A tyrosine on a strand, near helices that carry both greasy and acidic side chains, marks this site on the cytotoxic translational repressor of a bacterial toxin-antitoxin stability system. The binder is a nanobody. None of these designs has been made or assayed, so every structure and binding effect is a prediction.

The target: MTWVVYLPKRLVKEISKLPQEIQHHLESLIDDLEVAGPTRGDWPNYSKLSNGHHHCHLSYSHVAVWFVTDKKIKLIEVTYVGSRKDTPY

The starting nanobody: QVQLVESGGGLVQAGGSLRLSCAASGRTDDINTMGWFRQAPGKERESVAAIFLKLPFTHYADSVKGRFTISRDNSKNTVYLQMNSLKPEDTAVYYCAADTEVARRLGEDVDYWGQGTQVTVSS

This is the structural model for those sequences.
Amino acid sequence: MTWVVYLPKRLVKEISKLPQEIQHHLESLIDDLEVAGPTRGDWPNYSKLSNGHHHCHLSYSHVAVWFVTDKKIKLIEVTYVGSRKDTPY
Amino acid sequence: QVQLVESGGGLVQAGGSLRLSCAASGRTDDINTMGWFRQAPGKERESVAAIFLKLPFTHYADSVKGRFTISRDNSKNTVYLQMNSLKPEDTAVYYCAADTEVARRLGEDVDYWGQGTQVTVSS
């Protein structure tokens, strides 16, 4: 069974400004999310936050955050991709 | 509005190749993802491949990975599906799809659909 990962339009614009290495790391994370679901303990610094969001590092300097929006249809939304220092969580 | 015009379908022997094209026209600035679905008789429509127009991301169904390649024209208004090593089970109507708000994968709730083009793979 496969998960659907949604990237909000506002994030696409922000992600396009990031270094290509970070964009490729994000693509790899999305591949893993689609295949095996929202729990990514195989990614660096993975944790599930108290607000239900999931978090991991894409690199030393960048993180990704995602949330399960609908478990029935296996829908995940990426809610943040960006600098570790600027993370709103 | 956006209009999607497909071409390149037809009859081919197993092991052969086809290249599908999808030209988008109209108000294309808001399109973020384009891709291909297919539907065989008696089956549900399924996603085949998708490409982000603004990020270097692609997605393929497992059944076509390694055989099909999605790409885009430098104009950014045309998307191609190169289909190699075709099998009889690839026989279907292939639909171009485009969405303004989307995951790397296209869901069935896309904003725009093409008319469909028949691909028939004979043994």

Numbering runs sequentially along each chain, without an antibody scheme. Mutations are always in the binder, and each mutant is built on and compared with the template, the best design so far.

Problem: R105 in CDR3 grazes target T2, W3 and E34. How does R105->G change predicted affinity?

Solution: It probably leaves it unchanged. Glycine still brushes E34, while binder R104 gains a backbone hydrogen bond to V5 and packing against I30 and E34. The long side chain seems dispensable here.

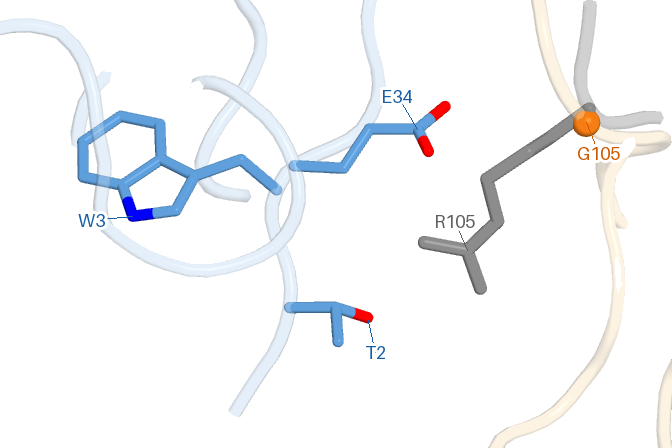
R105->G near target T2, W3 and E34, with the old side chain gray, the new one orange and target residues blue. In every panel, a dashed line is a polar contact in that particular model; the text counts only contacts that most of the models share.

Problem: L55 in CDR2 nestles against helical V12, I15 and S16 of the target. Does L55->M improve predicted affinity?

Solution: No, it drops, and the mutant cannot be placed reliably. Methionine is also greasy, so leucine's branched shape may matter.

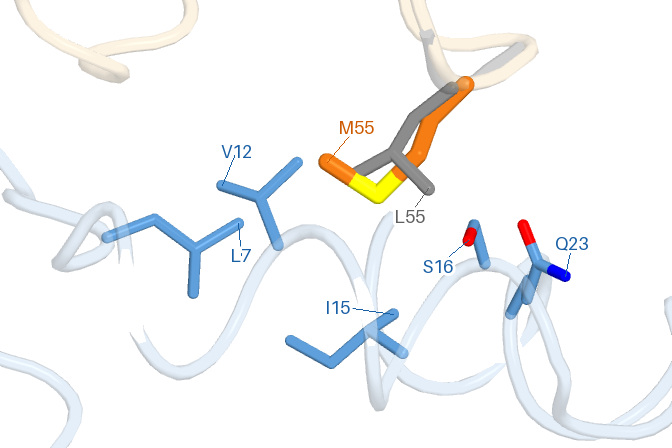
L55->M near target V12, I15 and S16.

Problem: L55 covers that patch, and A103 in CDR3 rests on target Y6. Claim: L55->G with A103->R is predicted to beat the template. Agree or disagree?

Solution: Disagree; it is expected to bind worse, and its pose is uncertain. Lost leucine packing or a crowded arginine could be responsible.

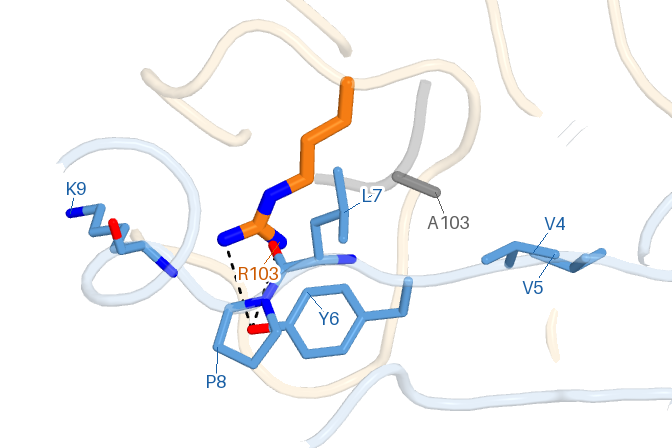
A103->R near target V5, Y6 and L7.

Problem: T100 in CDR3 skims target K9. Evaluate T100->V with L55->Y, at the V12 patch: better, worse or equivalent?

Solution: A worse binder, by prediction, with no dependable pose. Tyrosine may be too bulky, though the mutations' effects are mixed together.

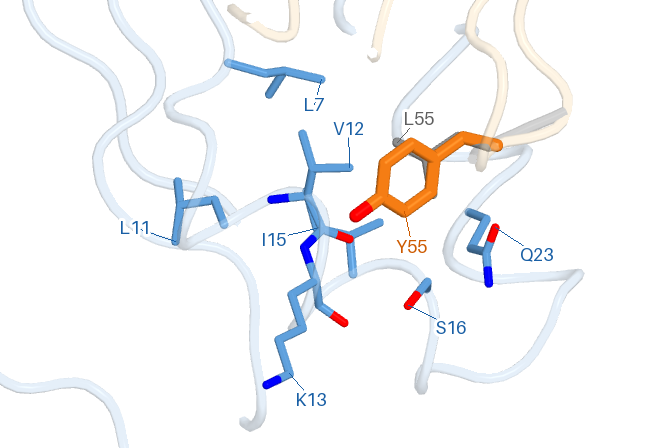
L55->Y laid onto the earlier pose, near target V12, I15 and S16.

Problem: E101 in CDR3 lightly touches target Y6. Is E101->H expected to keep, gain or lose binding?

Solution: It is likely to keep it. Histidine settles against Y6, but binder F57 loses target L7, perhaps cancelling the benefit.

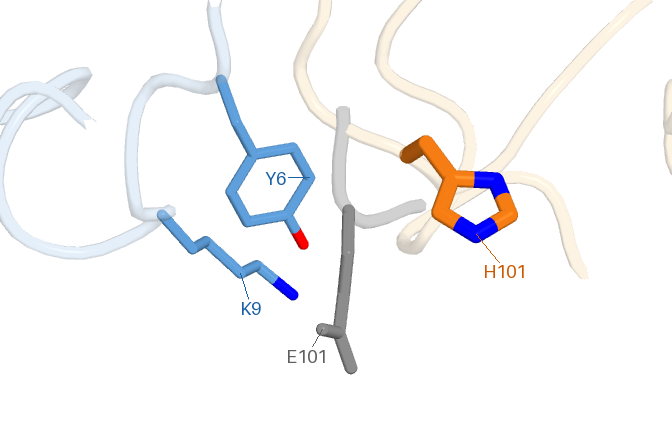
E101->H near target Y6 and K9.

Problem: N32 in CDR1 grazes target K9, and L55 meets V12 and I15. How does N32->R with L55->D compare with the template?

Solution: Its predicted affinity falls short, and no trustworthy pose emerges. Both are plausible culprits: arginine near a lysine, and aspartate on a greasy surface.

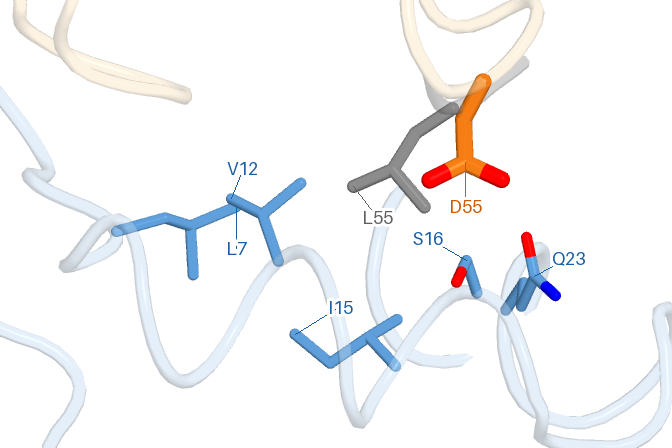
L55->D laid onto the earlier pose, near target V12, I15 and S16.

Problem: In CDR2, K54 leans on target V12 and F57 on L7, L26 and E27, while CDR3's A103 meets Y6. How do K54->L, F57->I and A103->V together change predicted affinity?

Solution: They probably lower it, and the pose becomes unclear. Isoleucine may cover less surface than the ring, but no mutation is isolated.

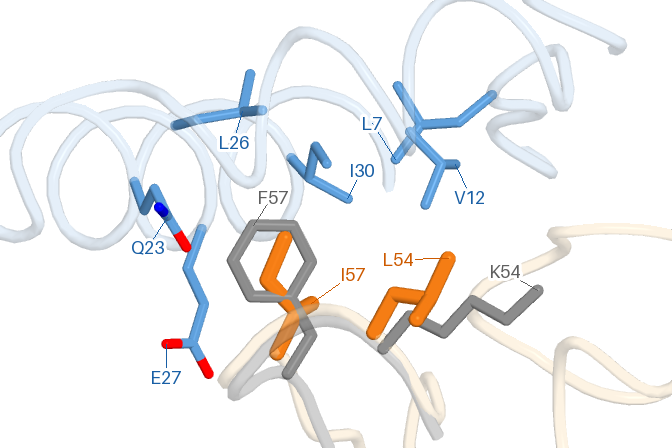
F57->I and K54->L near target L7, V12, L26 and E27.

Problem: R105 has only glancing contact with target T2, W3 and E34. Does R105->S improve predicted affinity?

Solution: No, it holds steady. Serine brushes E34 and binder R104 picks up I30, much as with glycine.

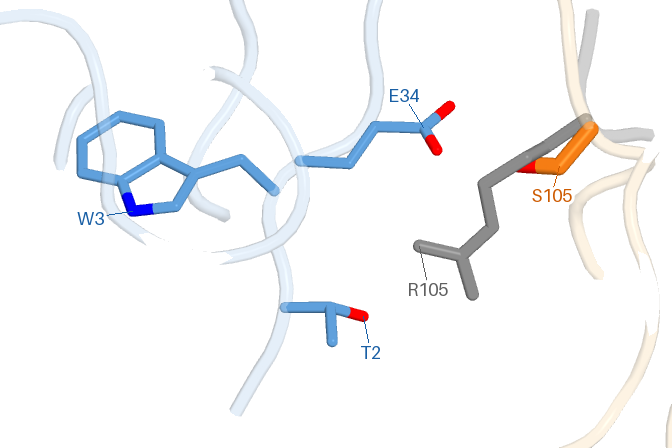
R105->S near target T2, W3 and E34.

Problem: L55 sits against target V12, I15 and S16. Claim: L55->Y alone is predicted to bind better. Agree or disagree?

Solution: Disagree; predicted binding is worse, with an unsettled pose. Tyrosine does harm without T100->V, suggesting again that this patch suits leucine's size and shape.

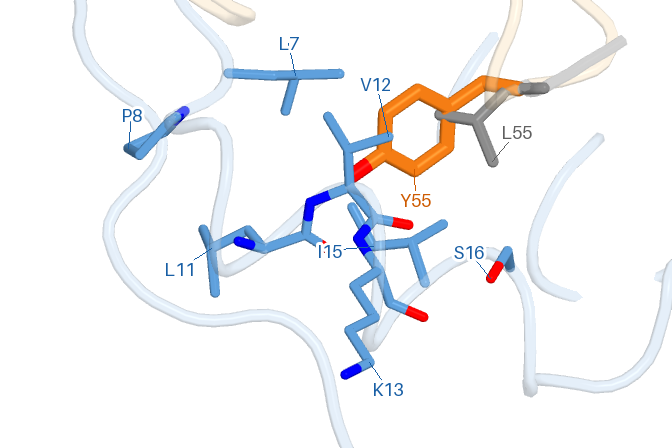
L55->Y laid onto the earlier pose, near target L11, V12 and I15.

Problem: N32 just reaches target K9. Evaluate N32->E: better, worse or equivalent?

Solution: A far better binder, by prediction, and our new template. Glutamate lies against K9, plausibly helped by its length and opposite charge, though no salt bridge appears. Binder R105 gains salt bridges to D31 and E34, and A103 reaches L7. Meanwhile, binder F52 and F57 loosen from L7, and R104 gives up its bridge to E27.

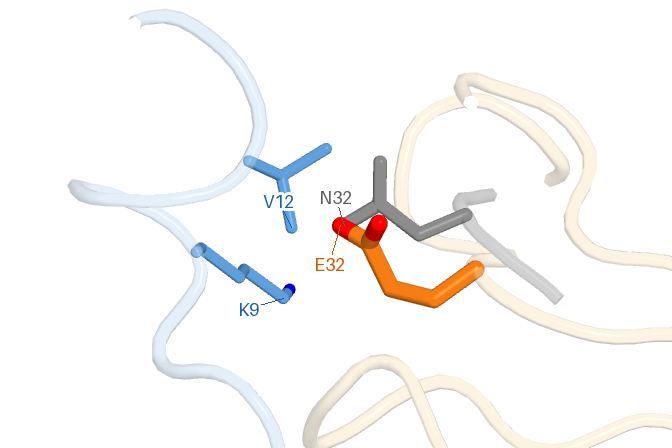
N32->E near target K9 and V12.

Problem: F52 in CDR2 now skims target L7, and R105 pairs with D31 and E34. Is F52->L with R105->K expected to keep, gain or lose binding?

Solution: It is likely to gain, and both mutations enter the template. L52 still only skims L7, while K105 trades the salt bridges for a hydrogen bond to T2. Binder R104 regains its E27 bridge and presses against D31, and V102 replaces A103 against L7. This rearrangement may explain the gain, but neither mutation can claim it alone.

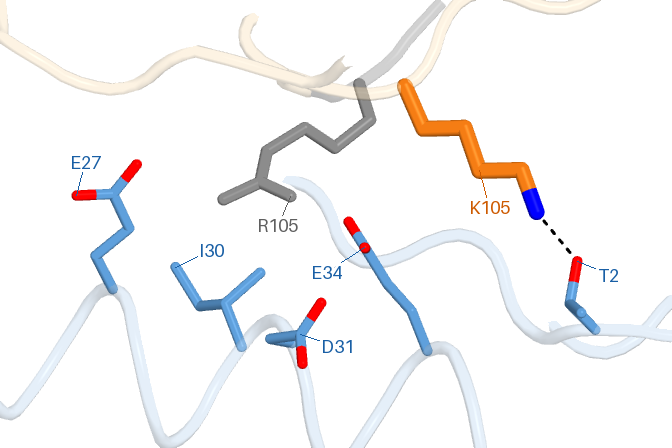
R105->K near target T2, D31 and E34.

Problem: E32 rests on target K9, L55 on its helical patch, and F57 on Q23, L26, E27 and I30. How does the mutant with E32->L, L55->F and F57->L compare with the template?

Solution: Its predicted affinity falls far short, and its pose is unreliable. Removing the charge beside K9 while reshaping CDR2 probably disturbs too much.

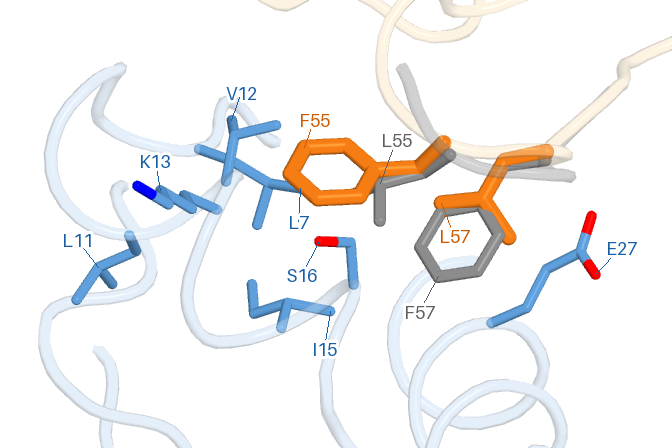
F57->L and L55->F laid onto the earlier pose, near target L7, V12, I15 and E27.

Problem: A103 lies against target Y6. How does A103->V change predicted affinity?

Solution: It probably leaves it unchanged, so the template stays. Valine also meets Y6, which apparently accepts either small nonpolar partner.

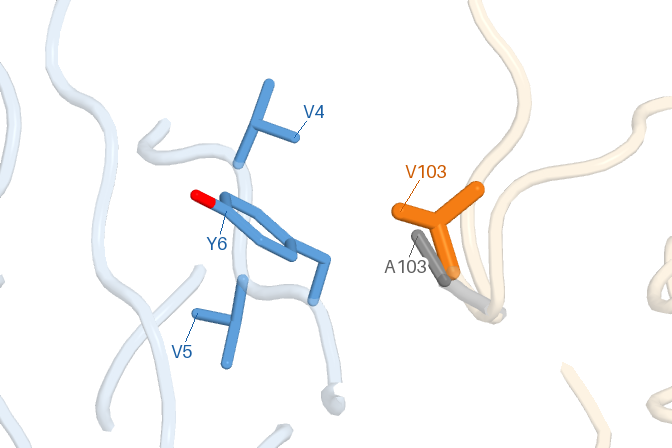
A103->V near target V4, V5 and Y6.

Problem: T100 now makes a backbone hydrogen bond to target K9, while D29 in CDR1 and E108 in CDR3 have no lasting target contact. Do D29->F, T100->K and E108->D together improve predicted affinity?

Solution: No, it drops sharply. K100 merely grazes K9, and F29 and D108 remain out of contact. Binder V102 loses its backbone bond to L7, A103 loses Y6, and R104 loses its E27 bridge, although P56 and F57 gain packing. Repulsion between the lysines might unseat CDR3, but that mutation is not isolated.

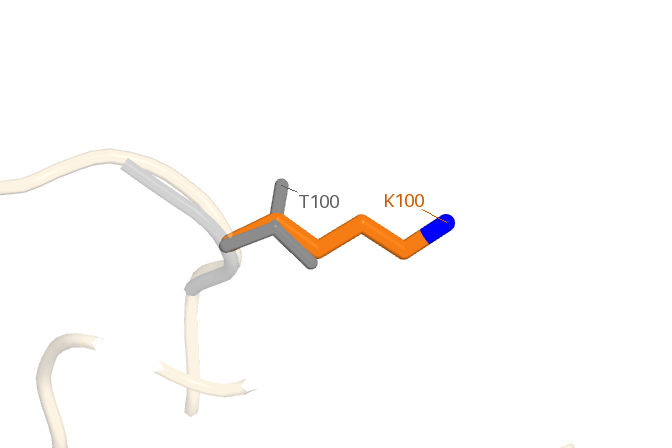
T100->K with the old binder laid onto the new pose, and no target residue close enough to draw.

Problem: F57 spans target Q23, L26, E27 and I30. V102 in CDR3 bonds backbone to backbone with L7 and nestles against L7 and V12. Claim: F57->S with V102->Y is predicted to bind better. Agree or disagree?

Solution: Disagree; it is expected to bind far worse, with no convincing pose. Serine may leave a gap, and tyrosine may crowd the paired backbones.

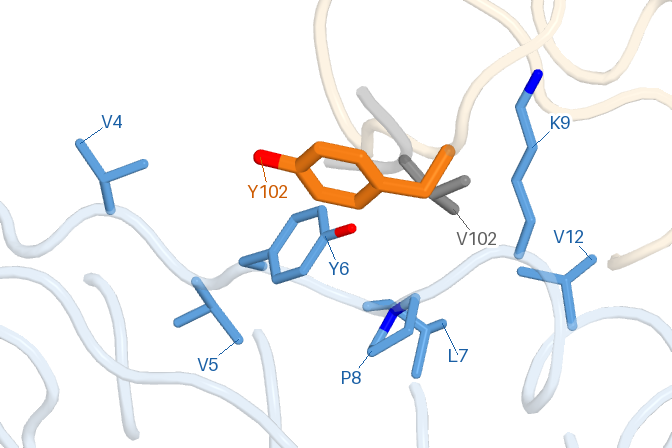
V102->Y near target Y6, L7 and V12.

Problem: D99 in CDR3 has no stable target contact, A103 touches target Y6, and K105 hydrogen-bonds to T2. Evaluate D99->R, A103->V and K105->R together: better, worse or equivalent?

Solution: A better binder, by prediction, and all three mutations enter the template. R99 hydrogen-bonds to Y6, V103 stays against Y6, R105 forms a salt bridge with E34, and binder R104 adds packing there. Since A103->V alone was neutral, one or both arginines probably contribute.

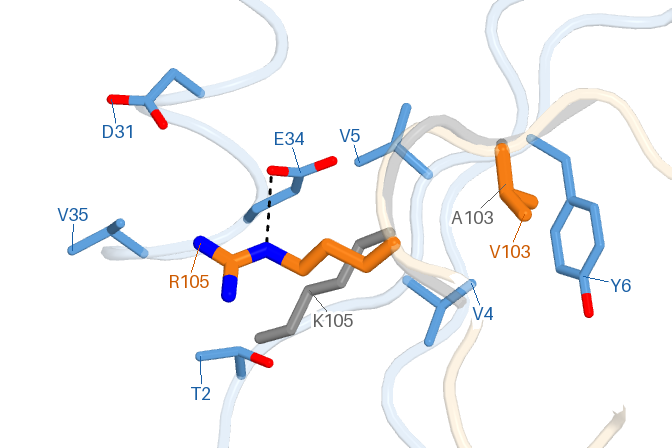
K105->R and A103->V near target T2, Y6 and E34.

Problem: L55 covers target V12, I15 and S16, and R105 pairs with E34. Is L55->R with R105->D expected to keep, gain or lose binding?

Solution: It is likely to lose a great deal, and the pose is doubtful. Charge on the greasy patch and an acid facing E34 could each be costly.

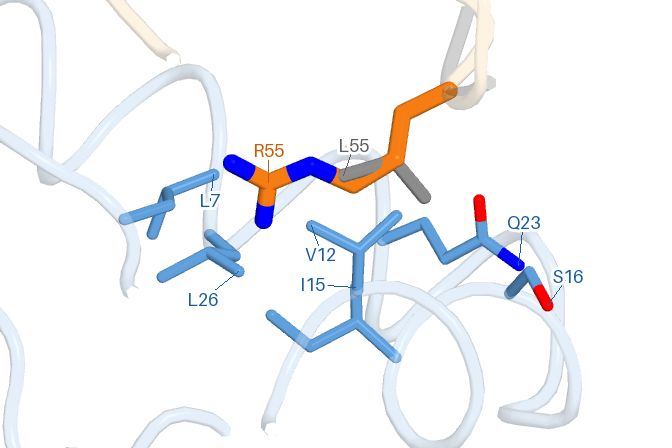
L55->R laid onto the earlier pose, near target V12, I15 and S16.

Problem: K54 leans on target V12, and R105 bridges to E34. How does K54->I with R105->N compare with the template?

Solution: Its predicted affinity falls short. I54 keeps V12, but N105 only brushes T2 and E34, and binder R104 loses packing against D31 and E34. The weakened hold on these acids is a plausible cause, though isoleucine may share the blame.

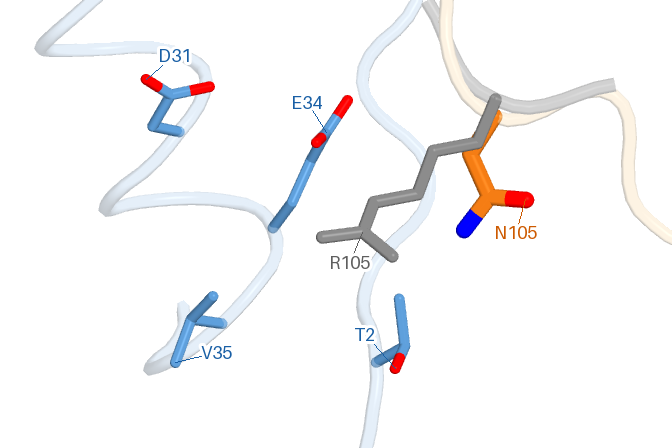
R105->N near target T2, D31 and E34.

The best design carries N32->E, F52->L, D99->R and A103->V. It has a confidently modelled interface and is predicted to bind far better than the start.

Its sequence: QVQLVESGGGLVQAGGSLRLSCAASGRTDDIETMGWFRQAPGKERESVAAILLKLPFTHYADSVKGRFTISRDNSKNTVYLQMNSLKPEDTAVYYCAARTEVVRRLGEDVDYWGQGTQVTVSS

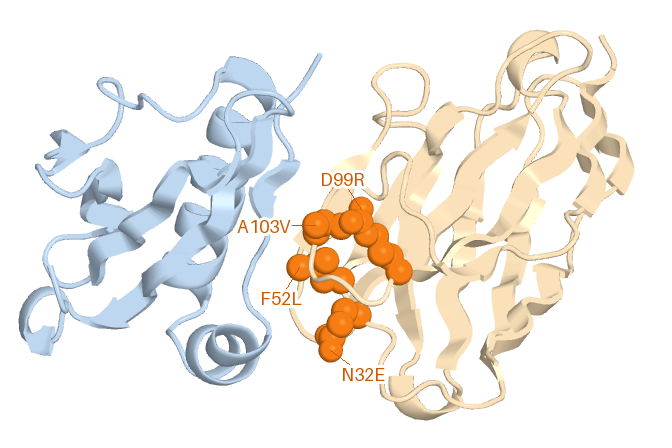
The final complex, with the target pale blue, the binder pale orange and side chains that differ from the start as orange spheres.

The predictions favor glutamate at binder position 32, beside target K9, and leucine at 55, against V12, I15 and S16. They also support keeping F57 across the target's L26 and I30, and T100 and V102 with their backbone bonds to K9 and L7, though these were changed only in combinations.

Around target Y6, the favored design has a small nonpolar residue at binder 103 and an arginine at 99. Target D31 and E34 appear to want positive charge, supplied by binder R104 with help from R105, whose value seems to depend on its surroundings. Above all, the predictions argue against replacing L55, even with another greasy residue. More tentatively, they discourage positive charge near target K9, bulk at binder 102 and an acid facing target E34.